The target was a LysM domain-containing protein, or one domain of it, from Candidatus Roizmanbacteria.

Target (residues written without a prefix): MLSSESSVTGQISAIQTDQVTFKGNKYTVQLGDSLAGIAERAYGDRESWLRIFNANNIASPDMIEVGMVLNIPR

Starting antibody Fv (heavy chain H: and light chain L:, each numbered sequentially): VH: QVQLVQSGAEVRKPGASVTVSCKTSGYTFTNGAIVWVRQAPGQGLEWMGVIVPLFDRTYFAQKFKGRVTLTRDTSTSTVFMELSSLRSDDTAIYYCAREPFGEDLDYYSSTLDFWGQGTLVTVSS VL: DIVMTQSPLSLPVTPGEAASISCRSSQSLLKANGKYSLDWYLQKPGQSPQLLIYLVSNRYTGVPHRFSGSGSGTEFTLKISRVEAEDVGVYYCMQSRKGYTFGQGTKVEIK

The two are predicted to dock like this:
Amino acid sequence: MLSSESSVTGQISAIQTDQVTFKGNKYTVQLGDSLAGIAERAYGDRESWLRIFNANNIASPDMIEVGMVLNIPR
Amino acid sequence: QVQLVQSGAEVRKPGASVTVSCKTSGYTFTNGAIVWVRQAPGQGLEWMGVIVPLFDRTYFAQKFKGRVTLTRDTSTSTVFMELSSLRSDDTAIYYCAREPFGEDLDYYSSTLDFWGQGTLVTVSS
Amino acid sequence: DIVMTQSPLSLPVTPGEAASISCRSSQSLLKANGKYSLDWYLQKPGQSPQLLIYLVSNRYTGVPHRFSGSGSGTEFTLKISRVEAEDVGVYYCMQSRKGYTFGQGTKVEIK
Repeated sequence: MLSSESSVTGQISAIQTDQVTFKGNKYTVQLGDSLAGIAERAYGDRESWLRIFNANNIASPDMIEVGMVLNIPR
Repeated sequence: QVQLVQSGAEVRKPGASVTVSCKTSGYTFTNGAIVWVRQAPGQGLEWMGVIVPLFDRTYFAQKFKGRVTLTRDTSTSTVFMELSSLRSDDTAIYYCAREPFGEDLDYYSSTLDFWGQGTLVTVSS
Repeated sequence: DIVMTQSPLSLPVTPGEAASISCRSSQSLLKANGKYSLDWYLQKPGQSPQLLIYLVSNRYTGVPHRFSGSGSGTEFTLKISRVEAEDVGVYYCMQSRKGYTFGQGTKVEIK
């Protein structure tokens, strides 16, 4: 059974954008990542990037680098 | 129109503390960060720290650890920078600057798009 | 820490000449998101710094097209195609991959 799409208003618009594909508590940053993209994979919601930012000791939301290990609050 | 207005010049003796305020207007105070940068006479720009007012979250340059405190008052849209244990080489112009949070972090940069007018802090015996 | 090195530190120019300022970082400025976090700021005499160029090559609002930025990795360049009197001041590159670090500044002045 495919995941149902969320509402497109404000939105998640495709089945894959709703799909949680990472469920761990520690995430190793990959090339091409942003906190928003990581939040999408971890929570199904790009706007939850602030949760990851607040849980990690970095100066600014874009100051992540490949190989950095982020705490993913659950 | 975005504005950052800083408090006036200060004179202090070595060992004292100073607080500089940075009042923001023209944007949503919690949508971005405030970065503090100083400039000693005849010298370049030096980052001190950053505060994210949404979470009252701070991060400091290693050189200033333990001496700089950043706070905010959301009701007045104001950030405060306190530098303690002042030395004569802390004489500088202190700037606050805005780092806007963009809607799309995939294209976000930690860019300082608006700056306060600067506050001269003079530390002399 | 990432060290930012500018050259030249002093750049006297004749009005209408082109000017070129180089900025080198001790480490790559490539972030996880694939962007290079390198900005250029101008501090005119007696003024606060102002943003000119962000993310290597993007002109900030109101910045004249005679300003252009380029580069990748650890080497970046600001060019002014035809220097005008209003362009005098000190130019700083800044990295924001890991904290915030400014170059030493390049003083551009009319000779």

All structures and binding effects described here were predicted by computation, not measured.

The first variant had leucine in place of L:Arg97, a CDR-L3 residue that formed a salt bridge with Glu65. It was predicted to improve binding and became the template. The leucine lay against Glu65, while elsewhere H:Asp104 lost its salt bridge to Arg46. Nonpolar contact apparently served better here than an ion pair, perhaps because burying charges costs them their hydration.

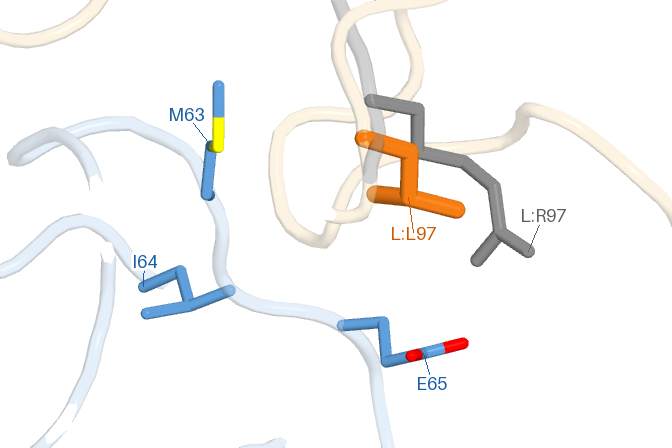
Leucine in place of L:Arg97 beside Met63, Ile64 and Glu65, with the old side chain gray, the new one orange and target residues blue. The close-ups each come from a single predicted structure, whose polar contacts are dashed; some don't hold up in repeat predictions, and the text doesn't count them.

Three mutations came next: leucine in place of H:Phe55, which touched Leu50, Phe53 and Asn54; leucine in place of H:Asp104, now without a consistent contact; and arginine in place of L:Lys31, which lay against Asp62 in a salt bridge. This variant was expected to be a much weaker binder. H:Leu55 no longer reached Asn54, and H:Leu104 found no partner. The arginine kept the salt bridge and added a hydrogen bond to the Asp62 backbone. The loss could not be assigned to any one mutation.

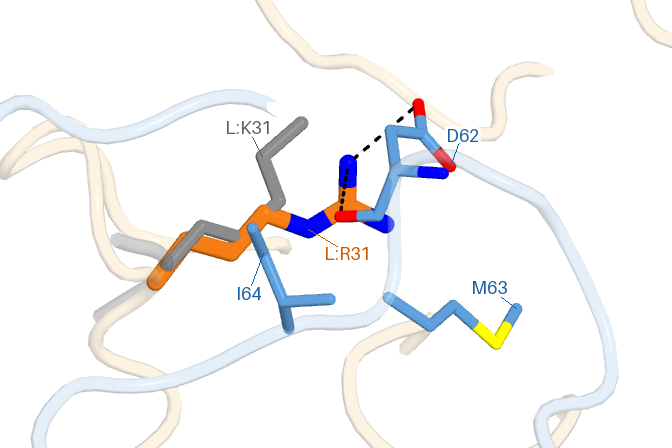
Arginine in place of L:Lys31, with Asp62, Met63 and Ile64.

Alanine was tested in place of H:Tyr59, whose ring extended from CDR-H2 across Asn57, Ile58 and Ala59 in a target loop. The mutation was predicted to weaken binding. Only the Ala59 contact survived, and L:Leu97 also left Glu65. A methyl group probably offered the loop too little surface.

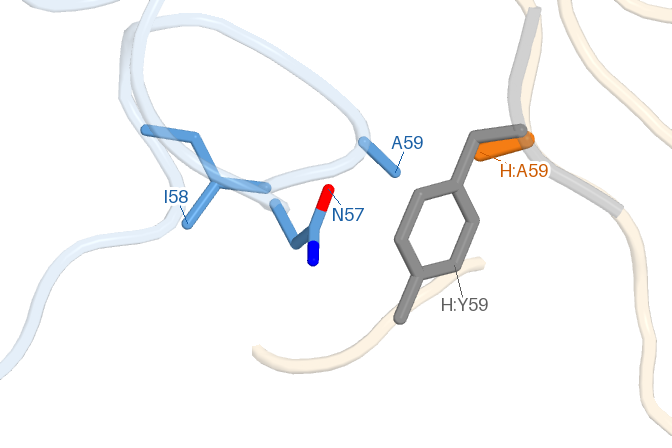
Alanine in place of H:Tyr59, with Asn57, Ile58 and Ala59.

A light-chain variant combined serine in place of L:Lys31, the partner of Asp62, with asparagine in place of L:Ser96 and alanine in place of L:Gly99. The latter two positions had grazed Met63, and the glycine also Ala59. Predicted binding diminished sharply. All three new residues made only marginal contact, and H:Val50 lost Ala59, although CDR-L1 gained backbone hydrogen bonds to Asp33. Removing the salt bridge was a plausible cause, but was not tested separately.

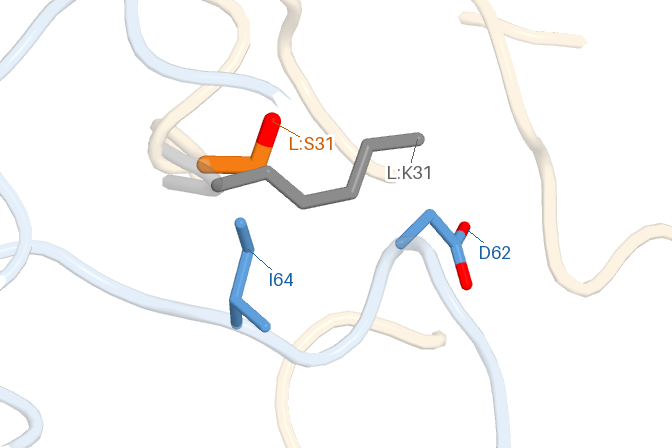
Serine in place of L:Lys31, with Asp62 and Ile64.

Arginine in place of L:Lys31, opposite Asp62 in CDR-L1, was then examined alone. It was predicted to impair binding severely. The salt bridge persisted, and H:Ser109 gained a backbone hydrogen bond to Asp62, so the contacts did not explain the result. This mutation might have accounted for much of the loss in the earlier combination that contained it.

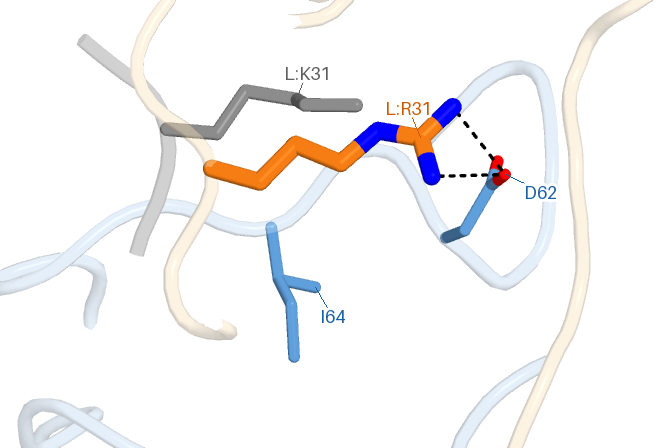
Arginine in place of L:Lys31, with Asp62 and Ile64.

Another variant had leucine in place of H:Ala33, which lacked a stable contact; methionine in place of H:Val52, which touched Phe53; and aspartate in place of L:Gly99, at the fringe of Ala59 and Met63. Together they were predicted to strengthen binding, and the variant became the template. H:Leu33 reached Ser60 and Pro61 from CDR-H1, and H:Met52 spanned Trp49, Leu50 and Phe53 on a target helix, while L:Asp99 only brushed Met63. H:Phe101 lost Pro61, but a potentially repulsive approach of H:Glu99 to Asp62 also disappeared. Fuller coverage of hydrophobic surface probably helped, though no mutation was isolated.

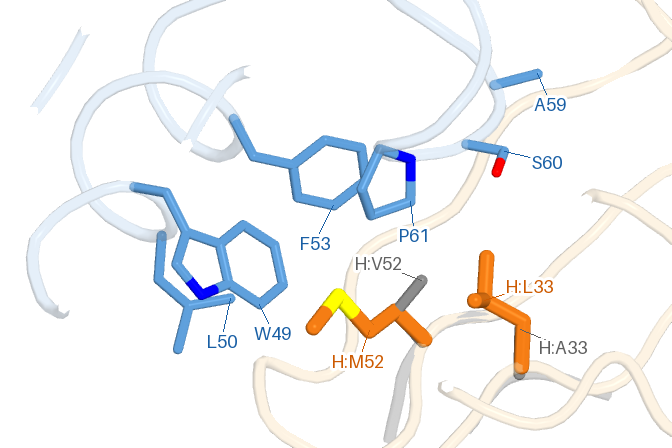
Methionine in place of H:Val52 and leucine in place of H:Ala33, with Trp49, Leu50, Phe53, Ala59, Ser60 and Pro61.

Serine was introduced in place of H:Gly102, a CDR-H3 residue that did not reliably meet the target. Predicted binding was essentially unchanged, and the template was kept. The serine made no lasting contact either, which suggested that its hydroxyl had little to contribute.

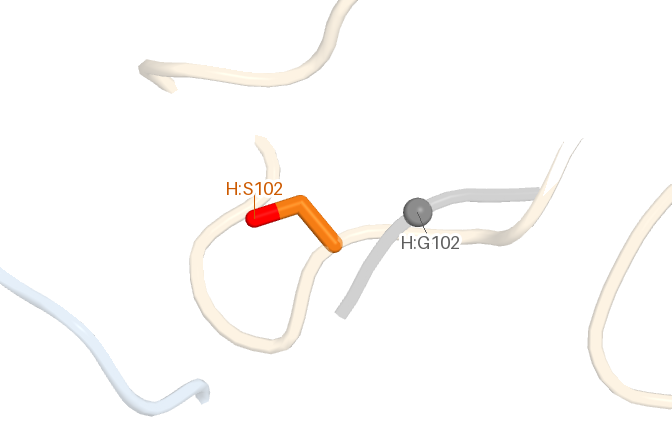
Serine in place of H:Gly102, with no target residue close enough to be drawn.

Arginine was tried in place of L:Tyr100, which rested on Met63 from CDR-L3. The variant was inferior by the score. The arginine retained Met63 and hydrogen-bonded to Ser60, but H:Ser110 lost its own bond to Ser60, H:Leu33 lost Ser60 and Pro61, and H:Glu99 again approached Asp62. The new bond seemed to come at the expense of the surrounding network.

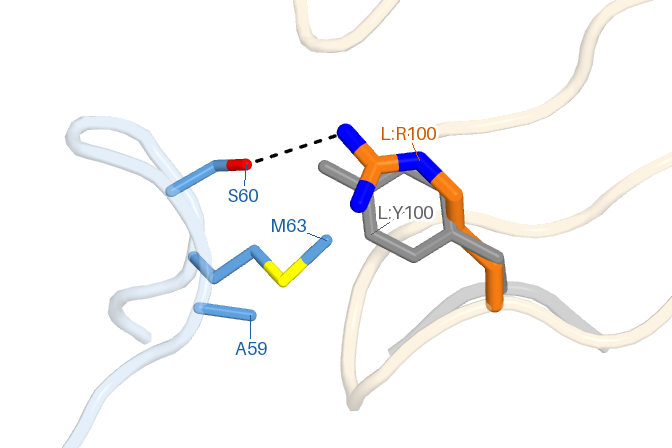
Arginine in place of L:Tyr100, with Ala59, Ser60 and Met63.

Tyrosine in place of H:Leu112, which had no regular target contact, was paired with arginine in place of L:Lys31, the lysine bridging to Asp62. The pair was predicted to weaken binding greatly. The complex could not be modelled reliably, so no new contacts could be read. Arginine alone had been unfavorable on the previous template, leaving the tyrosine's role unknown.

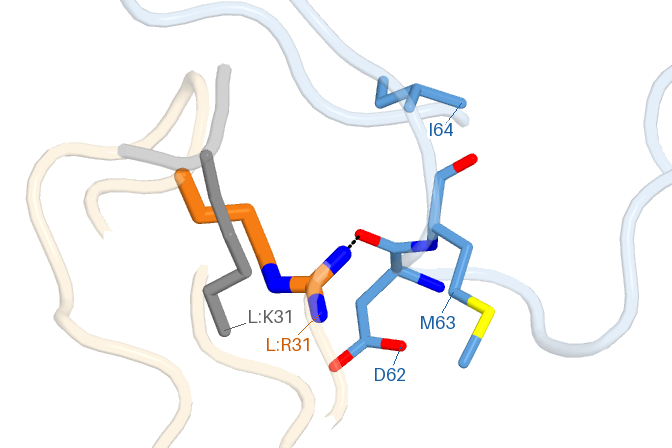
Arginine in place of L:Lys31, with Asp62, Met63 and Ile64.

The next variant carried serine in place of H:Phe55, which touched Leu50; arginine in place of L:Ala32; and tyrosine in place of L:Ser96, on the edge of Asp62 and Met63. The alanine had formed backbone-to-backbone hydrogen bonds with Gly32 and Ile64 and lain against Asp33, Ile64 and Glu65. A weaker binder was expected. The antibody took a different pose, with H:Ser55 hydrogen-bonded to Glu65, L:Arg32 against Asn54, and L:Tyr96 on Asn57 and Ala59. Bulk at the closely fitted alanine site, or loss of the hydrophobic ring, might have driven the rearrangement.

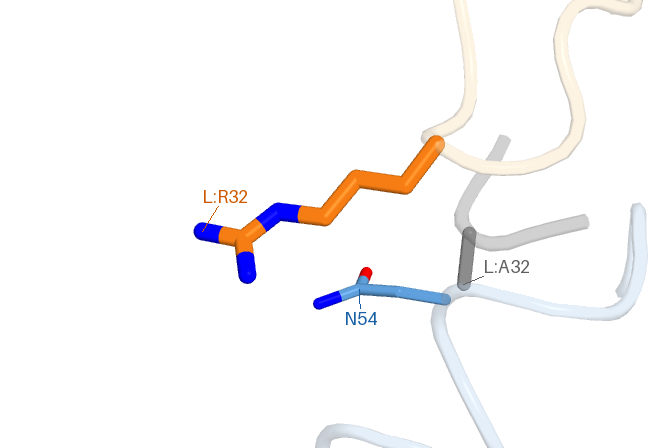
Arginine in place of L:Ala32 near Asn54, with the old binder superimposed on the new pose.

Proline in place of H:Val50, which touched Ala59, was combined with tryptophan in place of H:Tyr59, over Asn57 to Ala59, and asparagine in place of L:Tyr100, on Met63. These mutations were predicted to diminish binding markedly. Proline and tryptophan preserved their predecessors' contacts, but asparagine scarcely reached Met63. Despite some gains elsewhere, H:Leu33 lost Pro61 and L:Leu97 lost Glu65. Uncovering Met63 or straining the backbone with proline could each have contributed.

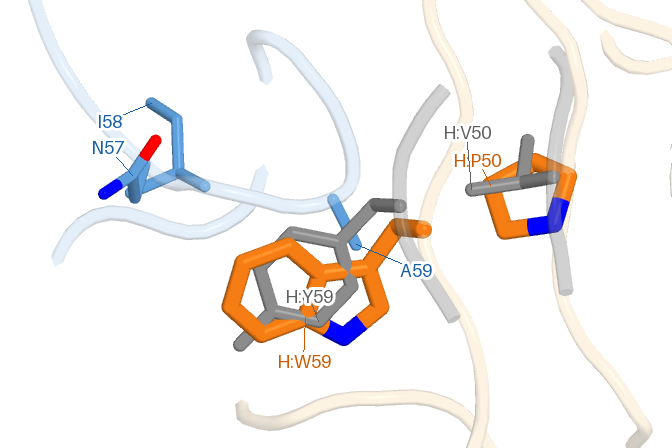
Tryptophan in place of H:Tyr59 and proline in place of H:Val50, with Asn57, Ile58 and Ala59.

Arginine in place of L:Lys31, still paired with Asp62, was tested singly on the current template. It was predicted to impair binding. The arginine kept the salt bridge and hydrogen-bonded to the Asp62 backbone, but H:Leu33 lost Ser60 and H:Glu99 drew near Asp62. Positive charge alone was evidently insufficient, and the broad guanidinium group may have fitted less well than lysine's compact amine.

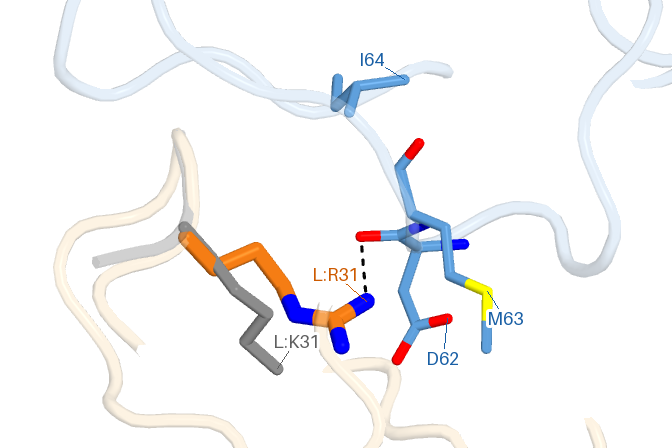
Arginine in place of L:Lys31, with Asp62, Met63 and Ile64.

With threonine in place of H:Tyr59, the ring covering Asn57, Ile58 and Ala59 was exchanged for a short, branched side chain. The variant was about level by the score and was not adopted. Threonine touched only Ala59, H:Leu33 lost Pro61 and H:Met52 lost Leu50, while L:Gln27 gained a hydrogen bond to Glu65. The ring therefore seemed dispensable on this template. Threonine's extra bulk or the new bond might explain why it fared better than alanine had.

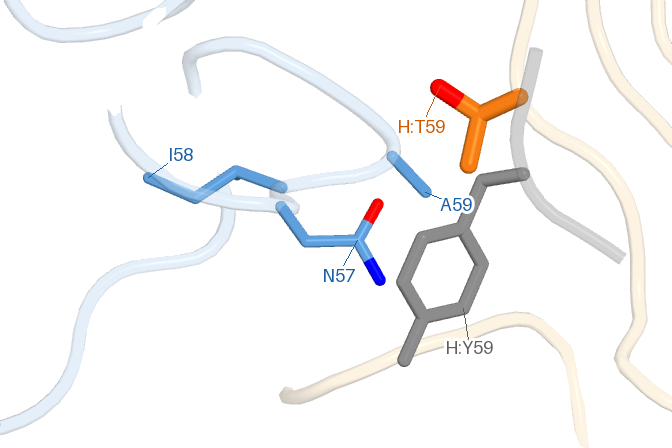
Threonine in place of H:Tyr59, with Asn57, Ile58 and Ala59.

Leucine in place of H:Phe55, which here touched only Leu50, was joined by isoleucine in place of H:Pro100, a CDR-H3 residue with no persistent contact. The pair was predicted to boost binding, and this variant became the template. H:Leu55 lay against Leu50, Phe53 and Asn54, whereas H:Ile100 did not engage the target. Leucine may have fitted the helix better beside H:Met52, or removing proline may have relaxed the loop. The same leucine had appeared in an unfavorable variant, but alongside L:Arg31.

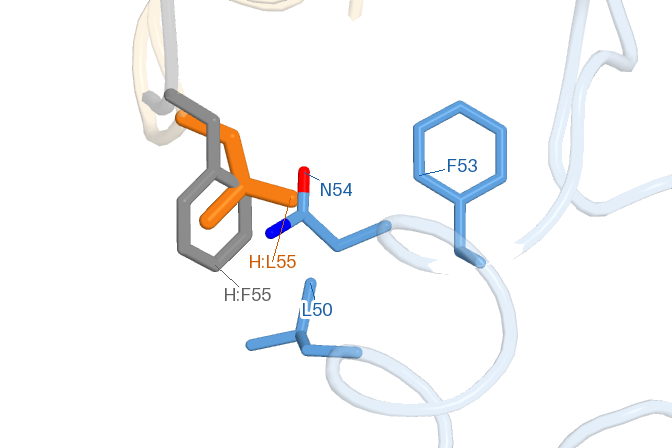
Leucine in place of H:Phe55, with Leu50, Phe53 and Asn54.

Glycine was tested in place of L:Asn33, which skimmed Gly32 and Asp33. No clear change in binding was predicted, so the template stood. The glycine was equally peripheral, suggesting that the side chain mattered little. H:Asp104 regained its salt bridge to Arg46 without evident benefit.

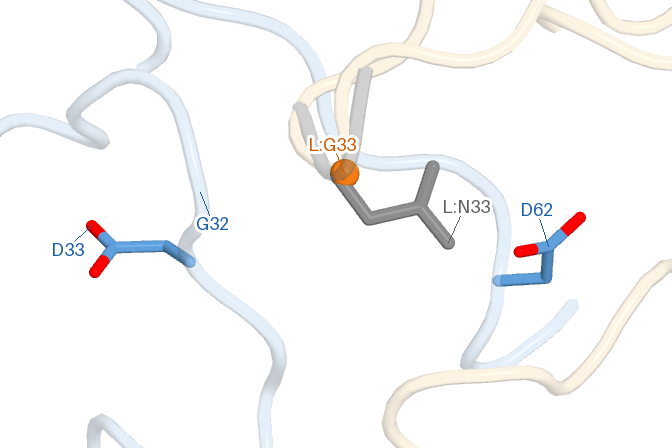
Glycine in place of L:Asn33, with Gly32, Asp33 and Asp62.

A further variant had glycine in place of H:Leu33, on Ser60 and Pro61; isoleucine in place of H:Ser110, hydrogen-bonded to Ser60 and Asp62; and arginine in place of L:Tyr100, on Met63. It was far inferior by the score. Glycine and isoleucine held no stable contacts, although arginine kept Met63. In CDR-H2, H:Val50 lost Ala59, H:Met52 lost Trp49 and H:Leu54 lost Leu50. Stripping both packing and hydrogen bonds from the loop around Ser60 probably loosened the wider interface.

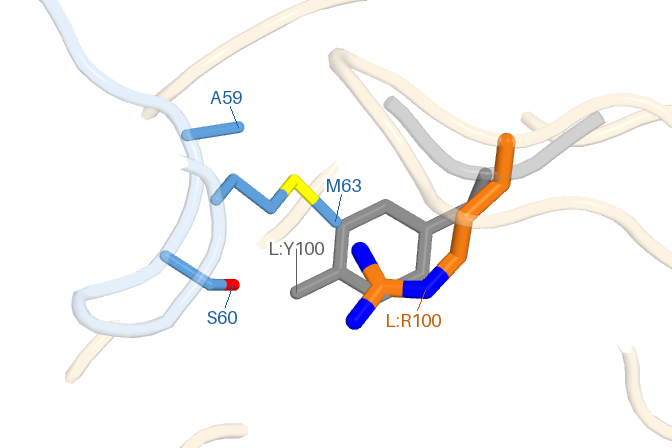
Arginine in place of L:Tyr100, with Ala59, Ser60 and Met63.

Leucine in place of H:Phe101, which met Trp49 and Pro61, accompanied proline in place of L:Gly34, just within reach of Leu31. Binding was predicted to stay much the same, and neither mutation was carried forward. The leucine kept both contacts, and the proline settled against Leu31. An aliphatic side chain thus appeared adequate at H:101, unless opposing effects had cancelled.

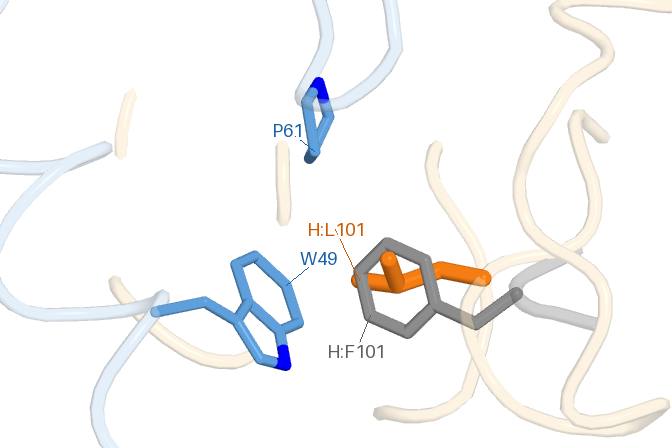
Leucine in place of H:Phe101, with Trp49 and Pro61.

Leucine was also tried in place of L:Tyr100, the ring lying on Met63. It was predicted to diminish binding drastically. No trustworthy arrangement of the complex emerged, so the cause remained uncertain. Together with the arginine result, this suggested that the site needed tyrosine's flat shape, which can pack favorably against methionine, and not simply a large or hydrophobic residue.

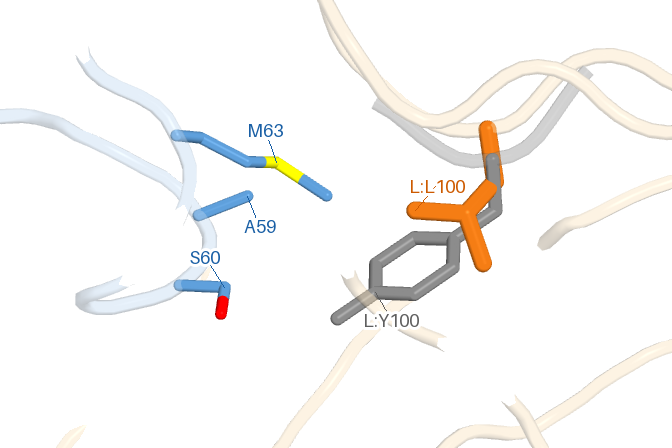
Leucine in place of L:Tyr100 near Ala59, Ser60 and Met63, with the variant superimposed on the earlier design's pose.

The best design overall carried H:Leu33, H:Met52, H:Leu55, H:Ile100, L:Leu97 and L:Asp99. It was expected to be a far stronger binder than the starting antibody, and its interface was modelled with confidence.

Its sequence was: VH: QVQLVQSGAEVRKPGASVTVSCKTSGYTFTNGLIVWVRQAPGQGLEWMGVIMPLLDRTYFAQKFKGRVTLTRDTSTSTVFMELSSLRSDDTAIYYCAREIFGEDLDYYSSTLDFWGQGTLVTVSS VL: DIVMTQSPLSLPVTPGEAASISCRSSQSLLKANGKYSLDWYLQKPGQSPQLLIYLVSNRYTGVPHRFSGSGSGTEFTLKISRVEAEDVGVYYCMQSLKDYTFGQGTKVEIK

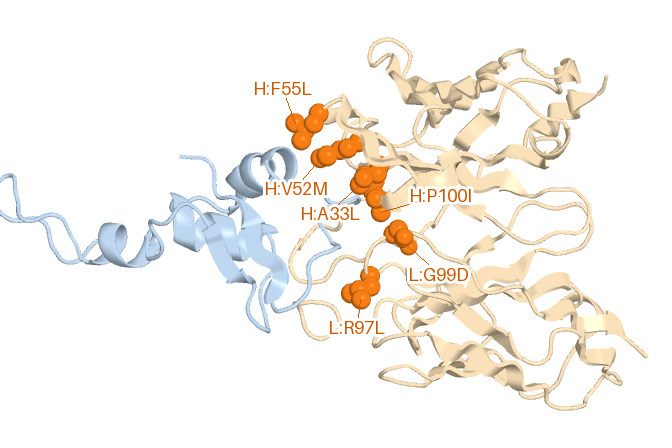
The whole final complex, with the target pale blue, the binder pale orange and the side chains that differ from the start as orange spheres.

The predictions favored hydrophobic cover for the helical patch of Trp49, Leu50 and Phe53, supplied by H:Met52, H:Leu54, H:Leu55, H:Phe101 and H:Leu105, with H:Leu33 on neighboring Pro61. The mutations that extended this cover came in groups, so their individual worth remained unresolved. The loop from Ser60 to Glu65 called for more specific partners: hydrogen bonds from H:Glu99, H:Tyr108 and H:Ser110 to Ser60, lysine at L:31 for Asp62, tyrosine at L:100 for Met63, and leucine at L:97 against Glu65, whose charge was met by L:Lys98. The best model also retained the backbone pairing of the small L:Ala32, the hydrogen bonds from H:Arg57 to the target backbone, and the salt bridge from H:Asp106 to Arg46, none of which was probed alone.

The predictions argued against arginine at L:31, arginine or leucine at L:100, and alanine at H:59, where threonine was tolerated. Less directly, they discouraged bulk at L:32 and loss of the H:110 hydroxyl. Small changes at the peripheral H:102 and L:33 made little difference, and an added hydrogen bond or salt bridge was no assurance of stronger predicted binding.